The nanobody covers a mostly helical surface on an antibiotic biosynthesis monooxygenase from Candidatus Aeolococcus gillhamiae. Charged side chains and exposed glycines line the helices, beside a hydrophobic patch where helix, strand and loop meet. All structures and binding effects described here are computed; none has been measured.

Target sequence: MAVAFLFEAEGADGSQYDEVMRGIGRAELDSDTPEGIISHIAGPTATGWRVVDVWESEEQAGRFYGSESFQKAASILPAMQQHSWQLHRLETYKAVRATGA

Starting nanobody: EVQLVESGGGLVQAGGSLRLSCAASGSLSKIVAMRWYRQAPGKQRELVASIWSDGYKDYVDSVKGRFTISRDNAENTLYLQMNSLKPEDTAVYYCWDVPYDDFFESYWGQGTQVTVSS

Numbering is sequential along each chain, with no antibody scheme applied. The nanobody's CDR3 lies over the target's hydrophobic patch (F5, F7, Y65, F70, A74 and M80), while CDR1 and CDR2 face the target stretch from E58 to S67, and framework L47 rests against target E68. Each candidate carries substitutions in the nanobody and is compared with the incumbent, the best design so far.

## Candidate 1: K30N, D54T

K30 in CDR1 forms a salt bridge with target E58, and D54 in CDR2 forms one with target R63. Both become neutral polar residues. The candidate is predicted to bind far worse than the starting design, and no reliable pose emerges. Lost charge pairing is a plausible cause, though the two bridges need not matter equally.

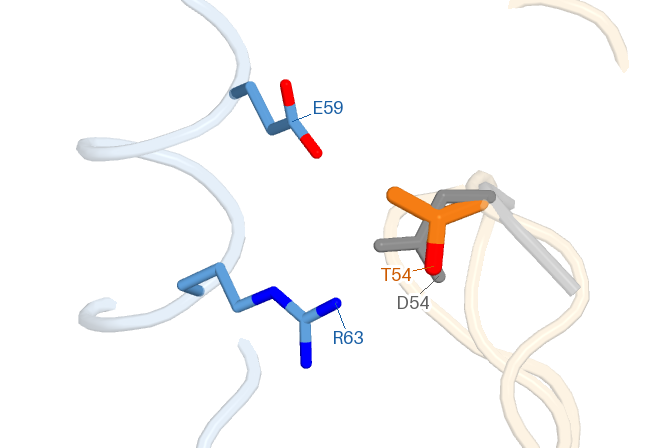
D54T, laid onto the earlier pose near target E59 and R63, with the old side chain gray, the new one orange and target residues blue. These views use one predicted model apiece and draw its polar contacts as dashes; only those that persist from model to model count as bonds in the text.

## Candidate 2: Y100W, D102Q

In CDR3, Y100 packs against target F5 and E58 and hydrogen-bonds through its backbone to target Q82, which D102 only grazes. Computed binding goes down. The complex cannot be modelled with confidence, so it is only a guess that the larger indole fits poorly here.

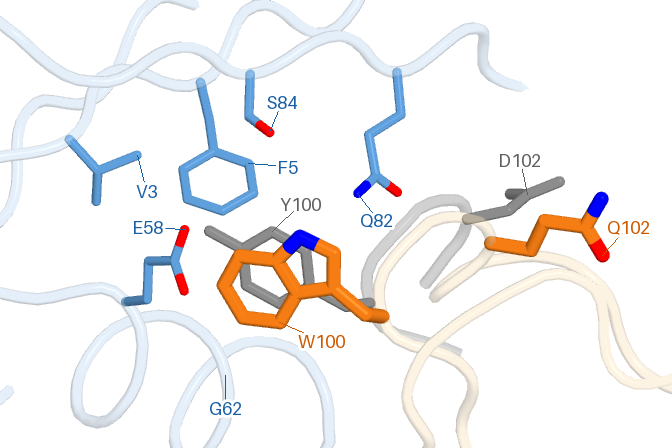
Y100W and D102Q with target F5, E58, G62 and Q82.

## Candidate 3: K30I, F104S

Isoleucine replaces the lysine paired with target E58, and serine replaces a CDR3 ring lying against target F7, F70, A74 and M80. Predicted binding is much weaker, with no dependable pose. A small hydroxyl side chain would leave that greasy patch unfilled, although K30I may contribute too.

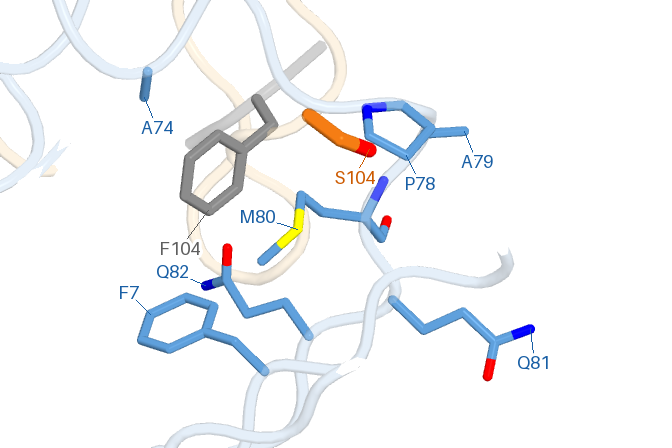
F104S, laid onto the earlier pose beside target F7, A74 and M80.

## Candidate 4: D101S, D102N

These adjacent CDR3 aspartates each make only glancing contact with target Q82. Computed binding goes up sharply, and this candidate becomes the incumbent with both substitutions.

S101 still just brushes Q82, but N102 hydrogen-bonds to the backbone of target M80, and the nanobody's Y100 trades target F5 for G62. Unlike aspartate, asparagine can donate a hydrogen bond. Removing two poorly partnered charges beside a hydrophobic patch probably helps as well, but the credit belongs to the pair.

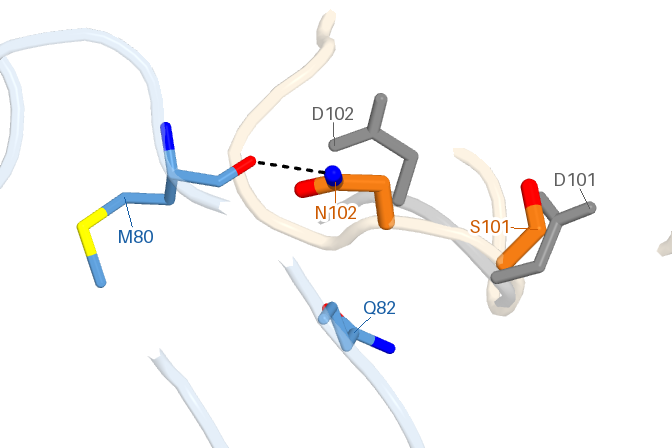
D102N and D101S with target M80 and Q82.

## Candidate 5: D54S, F104G

D54 pairs with target R63, and F104 occupies the patch formed by target F7, F70, A74 and M80. This candidate is predicted to bind much worse, and its placement is uncertain. Serine cannot form the salt bridge and glycine has no side chain to bury, so either could be responsible.

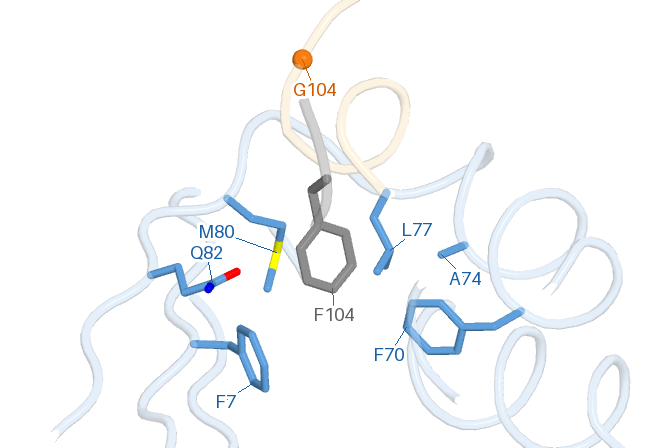
F104G, laid onto the earlier pose among target F7, F70, A74 and M80.

## Candidate 6: V98A, N102K

V98 in CDR3 lightly touches target G66 and Q71, while N102 bonds to the backbone of target M80. Computed binding drops steeply, and the model settles on no convincing arrangement. A long, charged lysine may be unable to reproduce the short amide's hydrogen bond, and alanine may support the loop less well than valine.

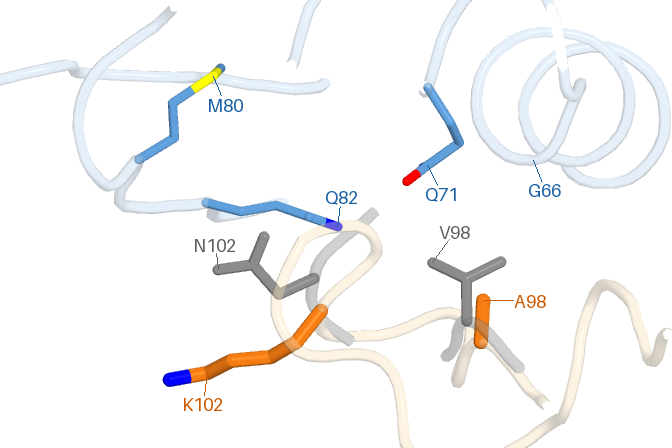
N102K and V98A with target G66, Q71, M80 and Q82.

## Candidate 7: F104I, S106T

Isoleucine takes the place of the ring against target F7, F70, A74 and M80, and threonine replaces a CDR3 serine that skims target Q71. Predicted binding is far weaker.

I104 keeps target F70 and M80 but loses F7 and A74, while T106 skims Q71 as before. This suggests that hydrophobicity is not enough: a branched aliphatic side chain lacks the ring's reach.

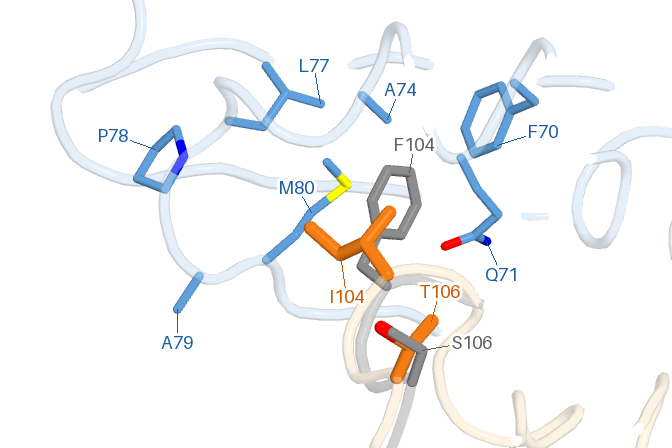
F104I and S106T with target F70, Q71, A74 and M80.

## Candidate 8: W52K, F103E, F104P, S106L

W52 in CDR2 lies on target R63 and G66. F103 packs against target F5, F7, G62, Y65 and Q82, with backbone hydrogen bonds to Q71 and Q82. F104 fills the neighbouring patch, and S106 is at the edge of target Q71.

Computed binding falls a long way, leaving no trustworthy pose. Lysine beside arginine, glutamate among aromatic rings and proline in the contact loop are all plausible liabilities, and they cannot be separated.

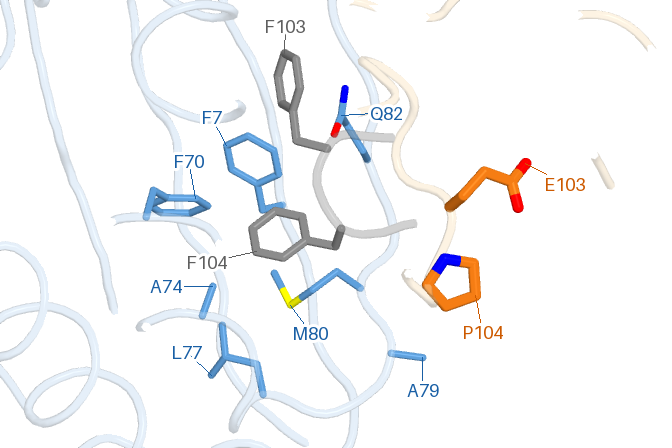
F103E and F104P, laid onto the earlier pose near target F7, F70, M80 and Q82.

## Candidate 9: N102T, F104L

N102 holds the backbone of target M80, and F104 packs against that same residue along with target F7, F70 and A74. The candidate is predicted to bind far worse and cannot be placed reliably. Both replacements are shorter, so they may weaken the polar and nonpolar grip on M80 together.

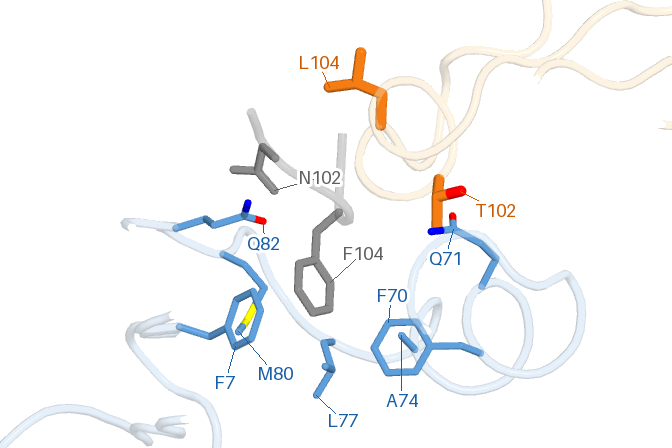
F104L and N102T, laid onto the earlier pose with target F7, F70, M80 and Q82.

## Candidate 10: Y100H, F104V

In the incumbent, Y100 rests on target E58 and G62 with its backbone bonded to Q82, and F104 covers the target's hydrophobic patch. Predicted binding is much weaker, and no clear pose results. Valine is probably too small for the patch, which leaves the histidine's own effect unknown.

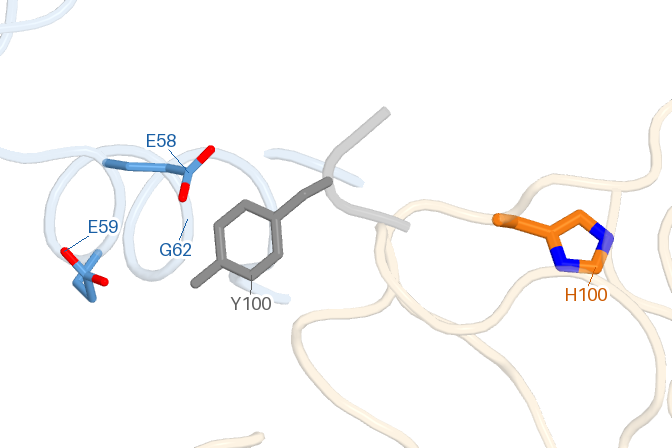
Y100H, laid onto the earlier pose near target E58, E59 and G62.

## Candidate 11: K30D, Y100K

K30D reverses the charge that pairs with target E58. Y100K puts a lysine in place of the ring on target E58 and G62. Computed binding goes up, and both substitutions pass into the new incumbent.

D30 has no steady target contact, and K100 keeps only the backbone bond to target Q82. Elsewhere, the nanobody's A33, R35 and Y56 gain packing against target G66, E68 and R63, respectively. The nanobody may be settling better onto the helices, though the substituted residues' own contacts do not explain the gain. In this setting, both the K30 salt bridge and the ring at 100 appear dispensable.

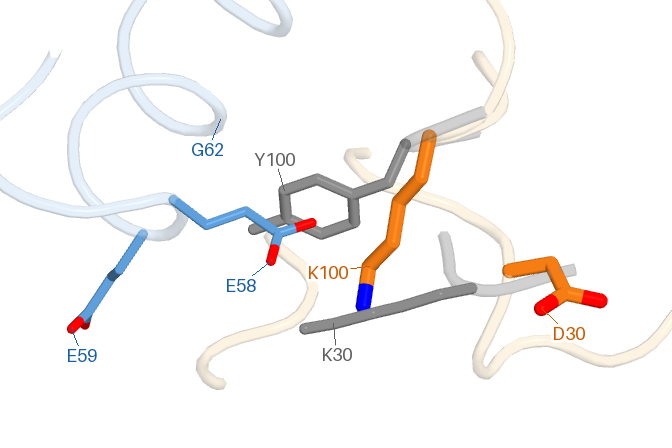
Y100K and K30D with target E58, E59 and G62.

## Candidate 12: V98T, F104L

V98 grazes target G66 and Q71, and F104 now reaches target L77 as well as F7, F70, A74 and M80. This candidate is predicted to bind much worse.

L104 retains all of those partners except F7. T98 just touches target Q71, and the nanobody's R35 gains a hydrogen bond to the backbone of target S67. As with isoleucine, the missing F7 contact suggests that the ring matters, though a polar residue at 98 could also cost something.

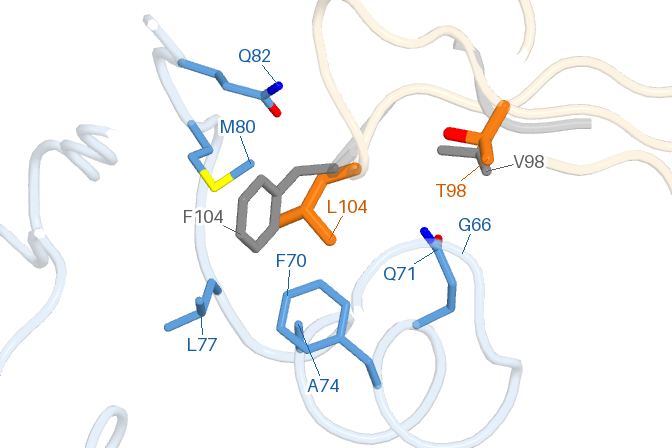
F104L and V98T with target G66, F70, Q71, A74, L77 and M80.

## Candidate 13: A33N, D54Q, Y56Q, F104L

A33 in CDR1 sits on target G66. In CDR2, Y56 packs against target R63, and D54 bridges to it while lying against the like-charged target E59. F104 spans the hydrophobic patch. Computed binding goes down heavily, with no credible pose. Any relief from repulsion by E59 is presumably outweighed by giving up the salt bridge and nonpolar packing.

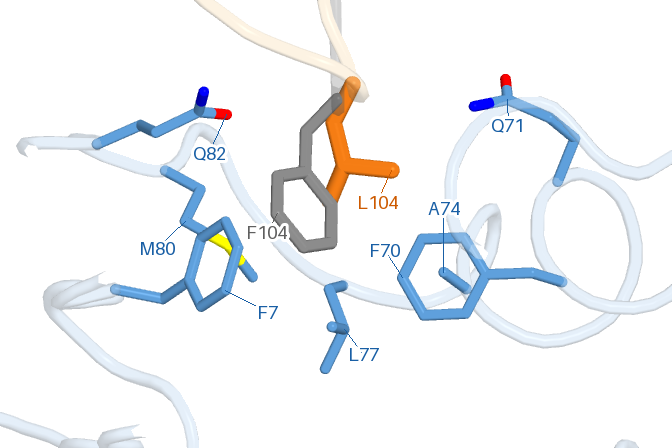
F104L with target F7, F70, A74, L77 and M80.

## Candidate 14: V32S, W52Q

V32 in CDR1 covers target G62, and W52 covers target R63 and G66. Predicted binding is far weaker.

S32 scarcely meets target G62 and G66. Q52 packs on target R63 and bonds to its backbone, but leaves G66. The nanobody's F103 picks up target G62, while its Y37 loses a hydrogen bond to target E68 and its F104 loses target L77. Glycines leave a flat, exposed stretch of helix, which nonpolar bulk probably covers better than these polar side chains.

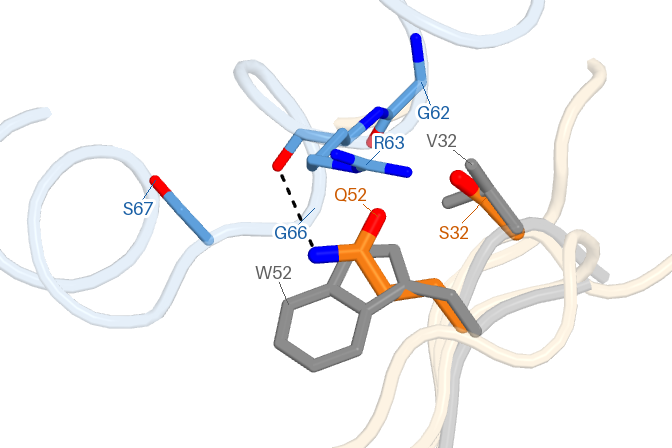
W52Q and V32S with target G62, R63, G66 and S67.

## Candidate 15: V32L, A33V, Y56L, E105V

V32 and A33 lie over target G62 and G66, respectively, Y56 packs on target R63, and E105 in CDR3 has no lasting target contact. The candidate is predicted to bind better and takes over as incumbent, carrying all four substitutions.

L32 and V33 cover the same glycines with larger side chains. L56 only brushes target R63, V105 still has no steady partner, and the nanobody's V98 now packs on target Q71. Fuller coverage of the glycines is a reasonable explanation, as is shedding an acid near an acidic target surface, but no substitution is isolated.

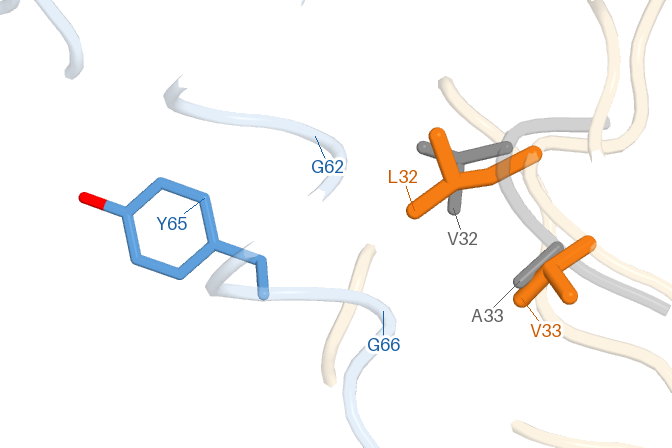
V32L and A33V with target G62, Y65 and G66.

## Candidate 16: W52L, F103Y

W52 rests on target R63 and G66. F103 packs against target F5, F7, Y65 and Q82, its backbone bonded to Q71 and Q82. Computed binding goes down by a wide margin.

Both new residues keep the old partners, and the nanobody's L32 adds target Y65 and G66. However, hydrogen bonds from its Y37 to target E68 and from its S101 backbone to target Q82 disappear. The contacts only partly explain so large a fall; leucine's smaller surface or the burial of tyrosine's hydroxyl may be costly.

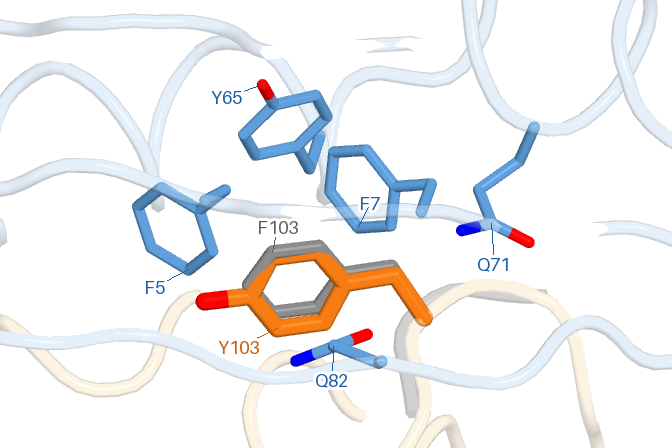
F103Y with target F5, F7, Y65, Q71 and Q82.

## Candidate 17: F104M, S106G

Methionine replaces the ring touching target F7, F70, A74, L77 and M80, and glycine replaces the serine at the fringe of target Q71. Predicted binding is weaker.

M104 keeps target F70, A74 and M80 but misses F7 and L77, and G106 makes no steady contact. The nanobody also loses V98's packing on target Q71 and S101's backbone bond to target Q82. Flexible methionine seems an incomplete stand-in for the ring, and glycine may loosen the loop.

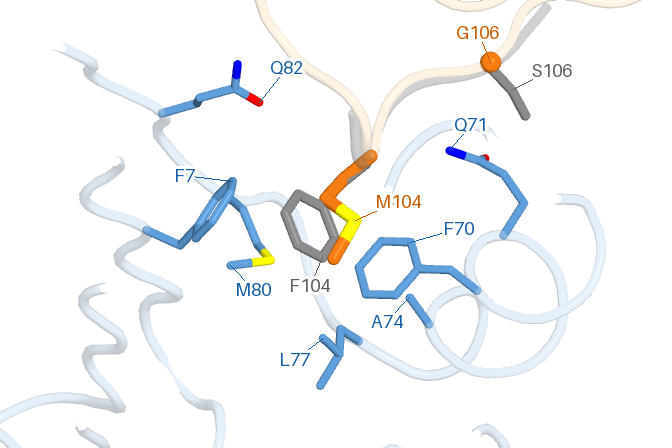
F104M and S106G with target F7, F70, Q71, A74, L77 and M80.

## Candidate 18: R35T, D54H

R35 in CDR1 hydrogen-bonds to the backbone of target G66 and packs on target E68. D54 pairs with target R63, close to E59. This candidate is predicted to bind far worse.

T35 has no stable contact, and H54 packs on target E59 without bridging to R63. The nanobody's D58 forms a salt bridge with R63 instead, which apparently cannot make up for both losses.

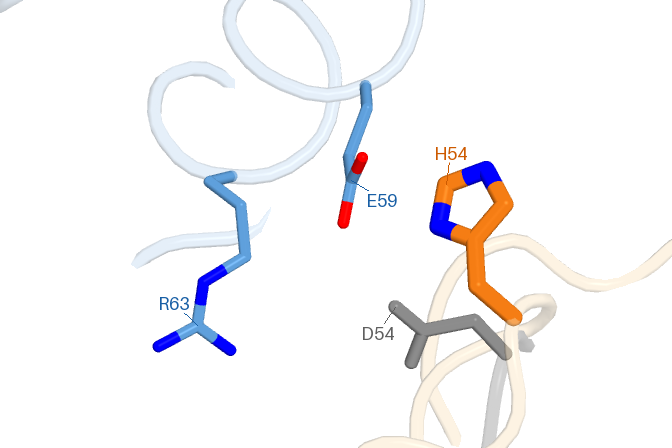
D54H with target E59 and R63.

## What the target wants

The best design is candidate 15, which carries K30D, V32L, A33V, Y56L, Y100K, D101S, D102N and E105V. It is predicted to bind far better than the start, with a confidently modelled interface.

Final nanobody: EVQLVESGGGLVQAGGSLRLSCAASGSLSDILVMRWYRQAPGKQRELVASIWSDGLKDYVDSVKGRFTISRDNAENTLYLQMNSLKPEDTAVYYCWDVPKSNFFVSYWGQGTQVTVSS

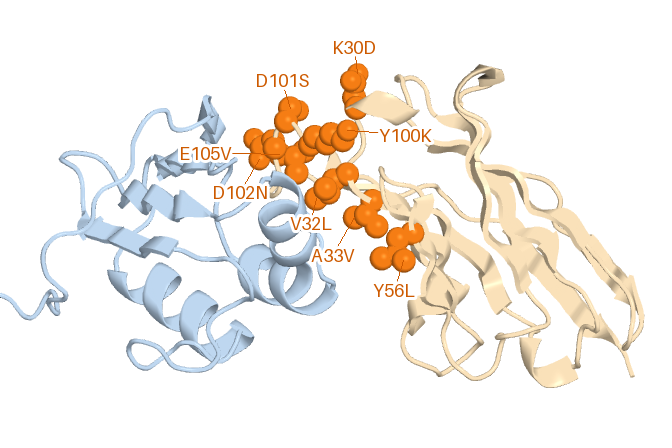
The whole final complex, with the target pale blue, the nanobody pale orange and side chains that differ from the start as orange spheres.

The predictions favor phenylalanines at nanobody positions 103 and 104, the first against target F5, F7 and Y65, the second spanning target F7, F70, A74, L77 and M80. Every candidate replacing either has weaker predicted binding, though always with other substitutions present. Just before them, the CDR3 backbone bonds to target Q82. Neutral S101 and N102, the latter bonded to the backbone of target M80, are preferred to a pair of acids, and position 100 accepts lysine.

Along the helices, the models favor nonpolar cover for target G62 and G66 from the nanobody's L32, V33 and W52. They also favor keeping its D54 paired with target R63, and its long R35 reaching target G66 and E68, supported by Y37 and L47. A salt bridge from position 30 appears optional. On this computed evidence, the things to avoid are shrinking or polarizing the aromatic anchors, putting polar side chains over the glycines, and removing the charges at 35 and 54.